The target is a calcium-binding protein from the Rhizobium/Agrobacterium group, and the sequence used here may be just one domain of it. The binding site lies across a set of strands and their neighbouring loops, a surface that mixes aromatic and aliphatic side chains with polar ones.

Target sequence: MSIKYTAGGYLGSGESNDVLVATGGAAHLDGGRGSDNLNGGKGDDILQGGKGNDYMYGGGGNDTFLWLASDVDGSTDKIFDFGGAGEASGDRLTFRGMGVDSTLNLVSHTAGVDGHVIYKYDLFDSNTGQHNYISIESVNGKPLTADDYAFYGSVPNAAV

The starting design was an 88-residue minibinder: DKHEEFMKILVKVFKRTIAIYLGMSPKKVKAEKELYNLMKYLAKNGFSEKIAKKELKRIAPKLSEKDIETLVIILKDMVKEYLRRKNQ

The two are predicted to dock like this:
């Protein structure tokens, strides 16, 4: 377990369960392996939990929560302050390098505090057949729409 | 001024870390002022693991002893980093 700080830019961690803290402007936090706690703070941040069950707080700004195909390992990730669900601007999810038939599907929801709603999504990578689950506490109580996420750099499915 | 902003960031992050170990929303951990006072005390008077453990048990009595020990390590690192920046 370690705690690491950045004033902005890239901050990666290794194999352990780590706490990453951005204390200044826009940062890219990369948890790597392990169950990591990522804190973006102010600015428009990129939060990449990596492998394992990760805990992510975007903070202020319009943040990107990022999964690479290699990050999809059957784990559950949590975002605690997703802002702007269903709106033209706000936080968003980005998925890179997954199969061309990959999906993000809502599987359940529960009430949170202060009018928030916790939505659980199933992320499926059609190239590998692997799933991740993403638990999102939506600050405005709305679920994600197609404007809140995107798949980029998709690859052909390996077994076809 | 900037050191107070950094202390407030550390308190917020530490509260979130406690919430992770408790398996609950950070909003349900109603201890931000108490954690701020604890961090300021430890920074001013020298870090005491005994005082940190006692206060964490009081603030979050559902934490296991193992989790409290881990949180004390994190808290010690946060106070050390605060003092390092203040003494630059």
């Amino acid at each position: 377990m370690s705690i690491k700080y950045t004033a902005g830019g890239y901050l990666g961690s290794g194999e352990s369960n780590d706490v990453l803290v951005a204390t200044g402007g826009a940062a890219h936090l990369d948890g790597g392996r392990g169950s990591d706690n990522l804190n973006g703070g102010k600015g428009d941040d990129i939060l990449q939990g990596g492998k394992g069950n990760d805990y992510m707080y975007g903070g202020g700004g319009n943040d990107t929560f990022l999964w690479l195909a290699s990050d999809v390992d059957g784990s559950t990730d949590k975002i605690f302050d997703f802002g702007g669900a269903g709106e033209a601007s706000g936080d968003r999810l980005t998925f890179r390098g997954m199969g061309v038939d990959s999906t993000l599907n809502l599987v359940s929801h529960t009430a949170g505090v202060d009018g928030h709603v916790i939505y659980k999504y199933d992320l499926f990578d059609s190239n590998t057949g692997q799933h991740n689950y993403i638990s999102i506490e939506s600050v405005n109580g709305k679920p994600l729409t197609a404007d809140d996420y995107a798949f980029y750099g998709s690859v052909p499915n390996a077994a076809v | 001024d900037k050191h107070e902003e950094f202390m407030k960031i550390l308190v917020k992050v530490f509260k979130r870390t406690i919430a992770i170990y408790l398996g609950m929303s950070p909003k349900k951990v109603k201890a931000e002022k108490e954690l701020y006072n604890l961090m300021k005390y430890l920074a001013k008077n020298g870090f005491s693991e005994k005082i940190a453990k006692k206060e964490l048990k009081r603030i979050a009595p559902k934490l296991s002893e193992k989790d409290i020990e881990t949180l004390v390590i994190i808290l010690k690192d946060m106070v050390k980093e605060y003092l390092r920046r203040k003494n630059q």

In the starting model, the binder's first helix ran from target Tyr5 and Thr23, past Val21, Asn39 and Asn37, to Tyr55 and Tyr57. The following loop reached target Phe80, Val113, His116 and Glu137, while the fourth helix lay against Met1, Ile3 and Tyr5. All structures and outcomes described here come from computer predictions of the interface, not from measurements.

In each round, a mutation was made in the binder and compared with the reference, the best design up to that point.

## Round 1: Arg16→His

Arg16→His was predicted to impair binding severely. In the first helix, the binder's Arg16 had hydrogen-bonded to target Asn39 and rested against target Tyr57. Histidine is shorter and more rigid, and may have been unable to fit the same space. The variant could not be placed on the target with confidence, however, so its contacts were unknown. The starting design remained the reference.

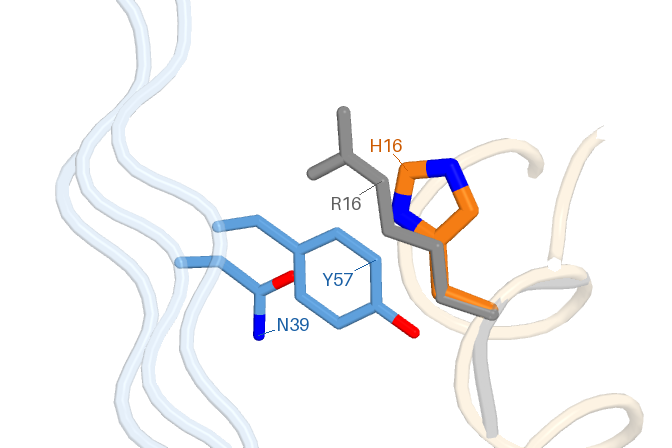
Arg16→His laid onto the earlier design's pose near target Asn39 and Tyr57, with the old side chain in gray, the new one in orange and target residues in blue. Throughout, dashed lines are the polar contacts of just the one model drawn; the discussion ignores those that don't recur across predictions.

## Round 2: Leu10→Asn

Leu10→Asn was expected to enhance affinity. Leucine, also in the first helix, had made a nonpolar contact with target Tyr5, and asparagine formed a hydrogen bond to that residue instead. Tyrosine offers a hydroxyl as well as a ring, so a small amide in the right place may suit it better than a purely greasy neighbour. The Asn10 design became the reference.

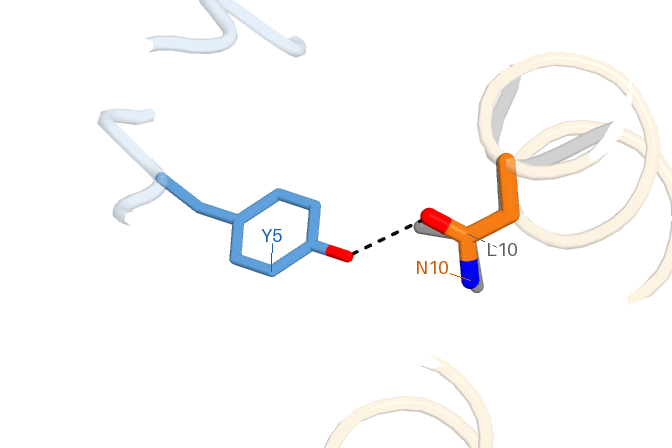
Leu10→Asn beside target Tyr5.

## Round 3: Arg16→Asp

A much weaker interaction was predicted for Arg16→Asp. Aspartate still touched target Tyr57 but lost the hydrogen bond to Asn39. It also put a negative charge on a very short side chain, leaving little nonpolar surface to offer the aromatic ring, which plausibly contributed to the drop. Arg16 stayed.

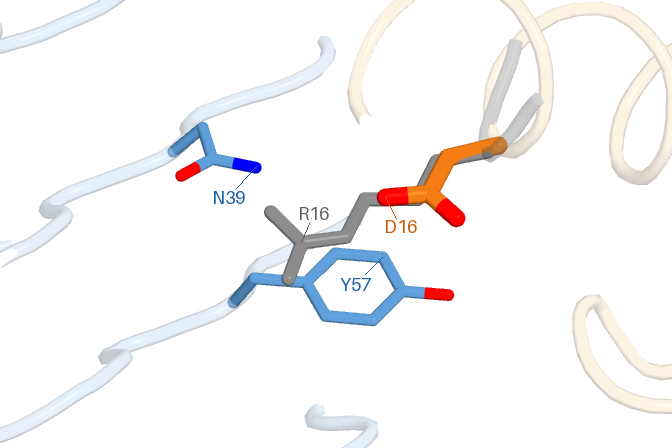
Arg16→Asp with target Asn39 and Tyr57.

## Round 4: Ile74→Glu

Ile74→Glu was predicted to be strongly deleterious. From the fourth helix, isoleucine had nestled against target Met1 and Ser2, whereas glutamate only grazed Met1 and Val19. A carboxylate is costly to strip of water and gets little in return from such nonpolar neighbours, a likely reason for the loss. Elsewhere, binder Lys27 gained a contact with target His116, but the variant was set aside.

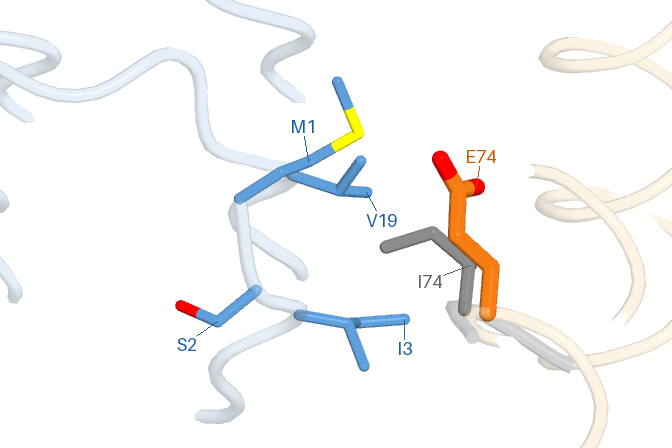
Ile74→Glu with target Met1, Ser2, Ile3 and Val19.

## Round 5: Arg16→Gln

With Arg16→Gln, the binder was predicted to bind more weakly, though the penalty was smaller than for histidine or aspartate. Glutamine kept both the hydrogen bond to target Asn39 and the contact with Tyr57, so the contacts alone did not explain the decline. Evidently, preserving that hydrogen bond was not enough to match arginine. The reference was unchanged.

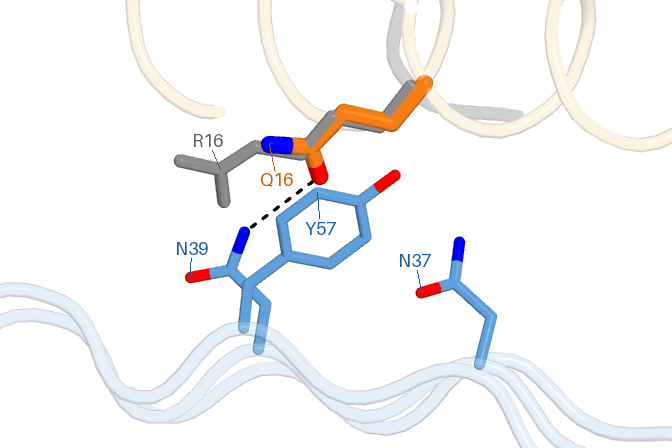
Arg16→Gln with target Asn37, Asn39 and Tyr57.

## Round 6: Lys28→Gln

Lys28→Gln was predicted to be neutral. This residue sat in the loop after the first helix, where lysine and glutamine alike only brushed target Val113. With so little contact, removing the positive charge apparently made no difference, and the mutation was not carried forward.

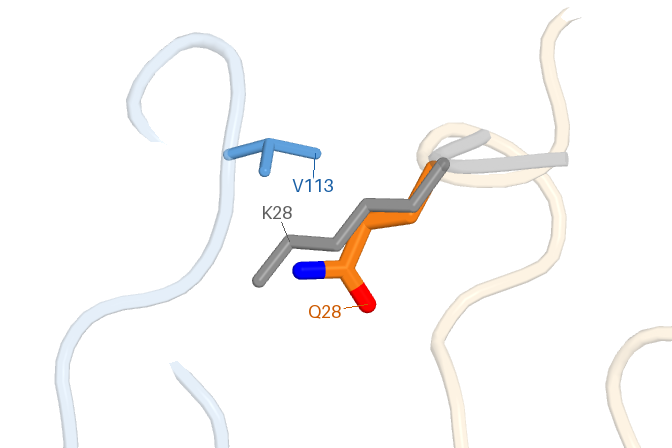
Lys28→Gln near target Val113.

## Round 7: Glu81→Gln

Glu81→Gln was expected to reduce affinity. In the fourth helix, both side chains lay against target Tyr5, and binder Asn10 even gained some packing against the same tyrosine. Glutamine has nearly the shape of glutamate without its charge, which hinted that the charge mattered, although no salt bridge to the target was seen here. Glu81 was retained.

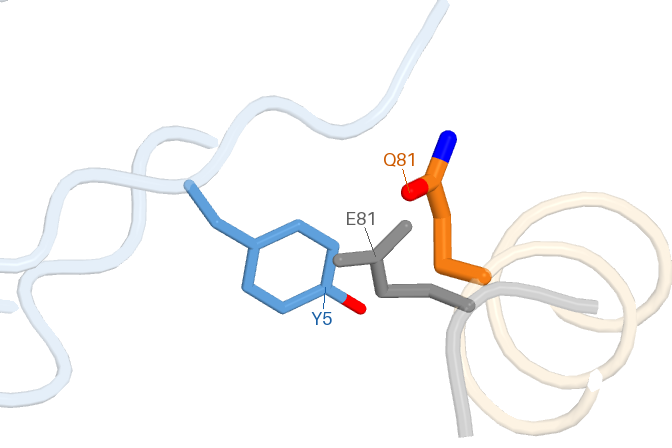
Glu81→Gln beside target Tyr5.

## Round 8: Glu81→Pro

Glu81→Pro was predicted to impair binding heavily. The model gave no reliable arrangement for the complex, so the fate of the contact with target Tyr5 could not be read. Proline lacks the backbone hydrogen that a helix needs and tends to kink it, so it may have disturbed the fourth helix as well as removing the glutamate. It was discarded.

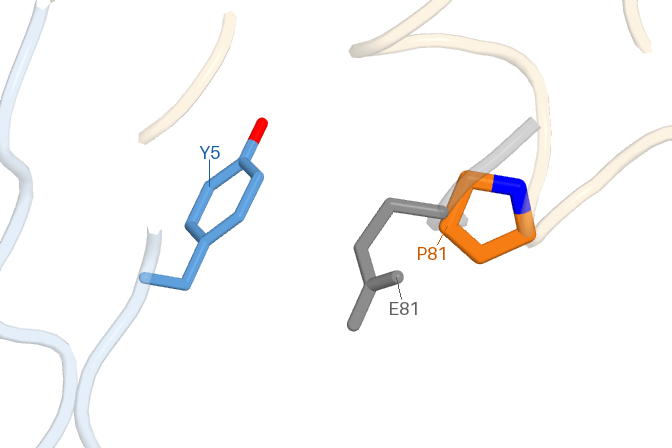
Glu81→Pro laid onto the earlier design's pose, next to target Tyr5.

## Round 9: Lys27→Tyr

The Lys27→Tyr variant was predicted to bind more tightly. In the reference, this loop lysine simply leaned on target Val113, without the bonds to His116 and Glu137 seen in the starting model. Tyrosine lay against all of these residues and hydrogen-bonded to the backbone of target Phe80. Binder Asn10 also gained packing against target Tyr5.

A broad, rigid ring tipped with a hydroxyl probably filled this partly polar patch better than a flexible lysine. Tyr27 joined Asn10 in the new reference.

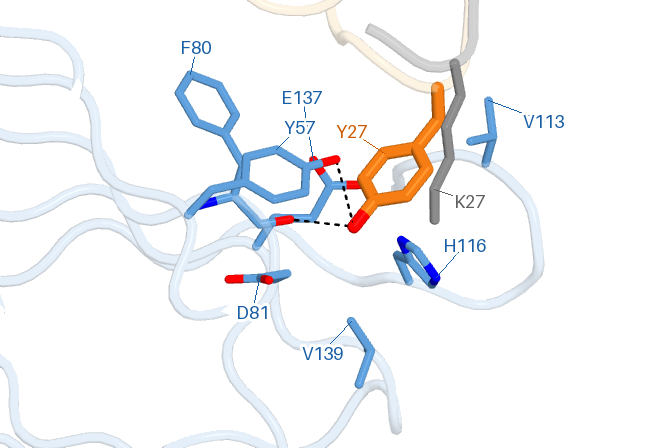
Lys27→Tyr among target Tyr57, Phe80, Asp81, Val113, His116, Glu137 and Val139.

## Round 10: Ile20→Leu

No real change in predicted affinity followed Ile20→Leu. Isoleucine, in the first helix, had touched target Asn37 and Tyr55, and leucine kept only Tyr55. Binder Asn10 also lost its packing against target Tyr5. The result suggested that either branched hydrophobic side chain could serve next to Tyr55, and the reference kept Ile20.

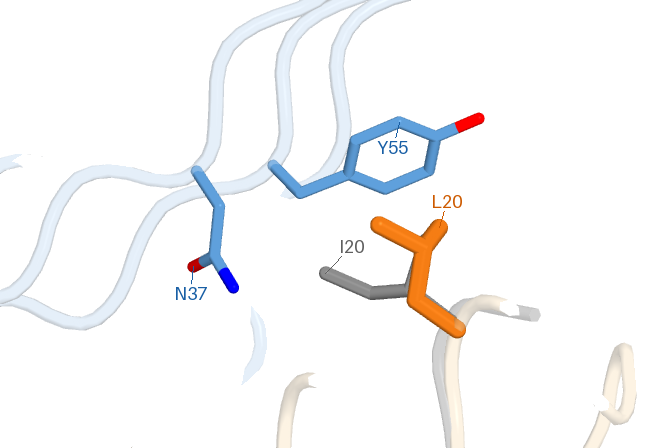
Ile20→Leu with target Asn37 and Tyr55.

## Round 11: Arg16→Ile

Arg16→Ile was predicted to be beneficial. Isoleucine gave up the hydrogen bond to target Asn39, but kept the contact with Tyr57 and added one with Phe80.

The surrounding interface shifted too. Binder Lys12 now met target Tyr57, Ile20 reached Phe80, and Ser25 hydrogen-bonded to Glu137. Meanwhile, binder Pro26 left Tyr57, and Tyr27 lost both its contact with Val113 and its hydrogen bond to the Phe80 backbone.

Taken with the histidine, aspartate and glutamine variants, this suggested that position 16 benefited more from nonpolar surface against the aromatic rings than from bonding to Asn39. Arginine's long stem may have supplied some of that surface. The comparison was imperfect, because only isoleucine was tried with Tyr27 present. Ile16 was carried into the new reference.

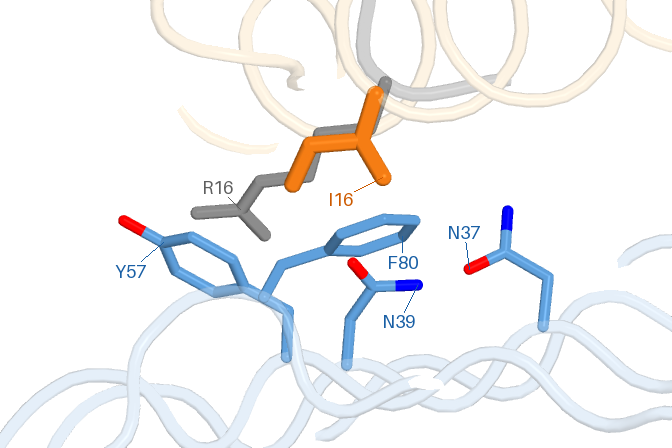
Arg16→Ile with target Asn37, Asn39, Tyr57 and Phe80.

## Round 12: Glu81→Leu

Weaker binding was predicted for Glu81→Leu. Leucine still rested on target Tyr5, but binder Asp77, a helical turn away, lost the contact with target Ile3 that it made in the reference. A hydrophobic side chain was therefore no automatic gain beside a tyrosine. Like glutamine and proline, leucine lacked glutamate's charge, a possible common cause that the contacts could not confirm. Glu81 stayed in place.

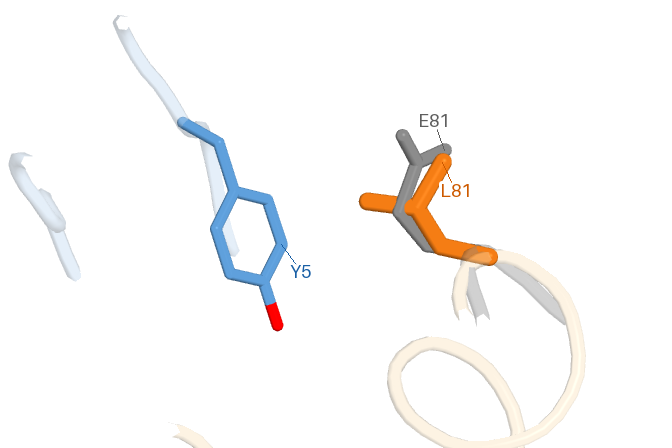
Glu81→Leu beside target Tyr5.

## Round 13: Lys28→Glu

Lys28→Glu was expected to leave affinity about the same. Lysine by now sat more firmly against target Val113, and glutamate did likewise, while binder Lys30 gained a salt bridge to target Asp114. Neither the charge reversal nor the new ion pair brought a net benefit, consistent with a tolerant position at the edge of the interface. Lys28 was kept.

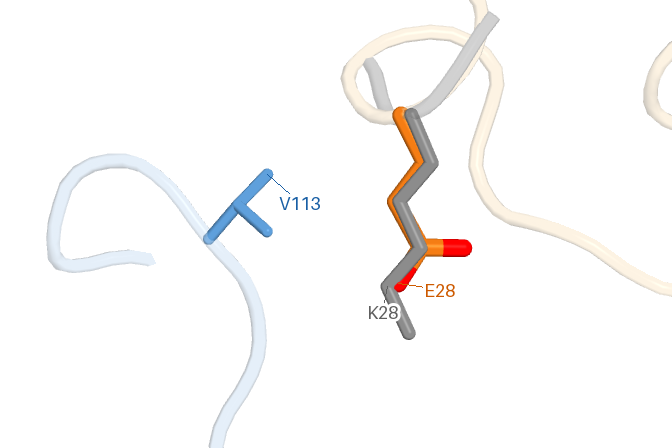
Lys28→Glu next to target Val113.

## Round 14: Phe6→Gln

Phe6→Gln was predicted to reduce affinity sharply. Near the start of the first helix, the phenylalanine ring had lain against target Tyr5 and Thr23, while glutamine made no consistent contact with the target. A flat, nonpolar ring seemed to anchor this end of the helix in a way that a flexible amide could not. The reference held.

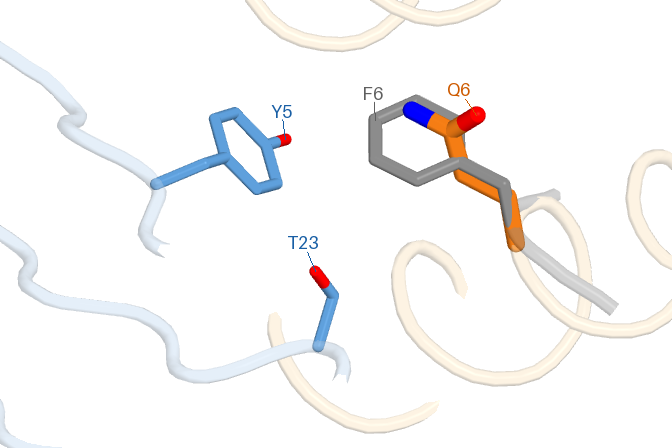
Phe6→Gln with target Tyr5 and Thr23.

## Round 15: Asp77→Glu

The predicted effect of Asp77→Glu was neutral. Both acidic side chains touched target Ile3 from the fourth helix. The extra methylene changed neither the charge nor the partner, which probably explained the lack of effect, and Asp77 remained.

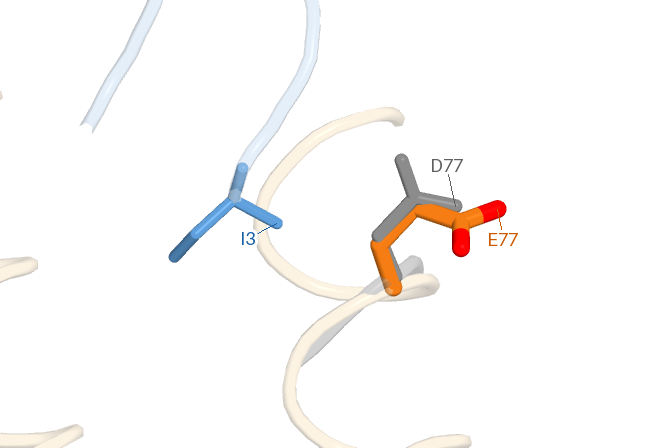
Asp77→Glu beside target Ile3.

## The final design

The best design overall was the reference from round 11, carrying Leu10→Asn + Arg16→Ile + Lys27→Tyr. It was predicted to bind much more tightly than the starting design, and its interface was modelled with confidence.

Final sequence: DKHEEFMKINVKVFKITIAIYLGMSPYKVKAEKELYNLMKYLAKNGFSEKIAKKELKRIAPKLSEKDIETLVIILKDMVKEYLRRKNQ

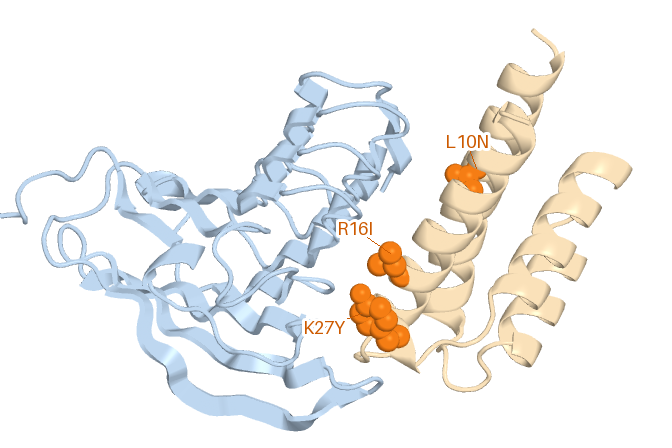
The whole final complex, with the target in pale blue, the binder in pale orange and the side chains that differ from the start as orange spheres.

## What this target wants from a binder

The predictions favored nonpolar anchors on both contacting helices: an aromatic ring at binder position 6 against target Tyr5 and Thr23, and a hydrophobic side chain at 74 against Met1. Around target Tyr55, Tyr57 and Phe80, they favored branched hydrophobic residues, with isoleucine at 16 and either isoleucine or leucine at 20, the latter tried before Ile16 was in place. In the loop, tyrosine at 27 was preferred to lysine and ended up against target His116 and Glu137.

Target Tyr5 also welcomed polar partners in these models. Asparagine at binder position 10 supplied a hydrogen bond, and glutamate at 81 fared better than every replacement tried. Other contacts in the final model went untested, including binder Val13 with target Val21 and Asn39, Met78 with Ile3, Thr17's hydrogen bond to Asn37 and Glu5's salt bridge to Lys42.

Binder position 28 tolerated positive, neutral and negative side chains, and 77 accepted either acid. The predictions argued against glutamine at 6, glutamate at 74, histidine, aspartate or glutamine at 16, and glutamine, leucine or especially proline at 81.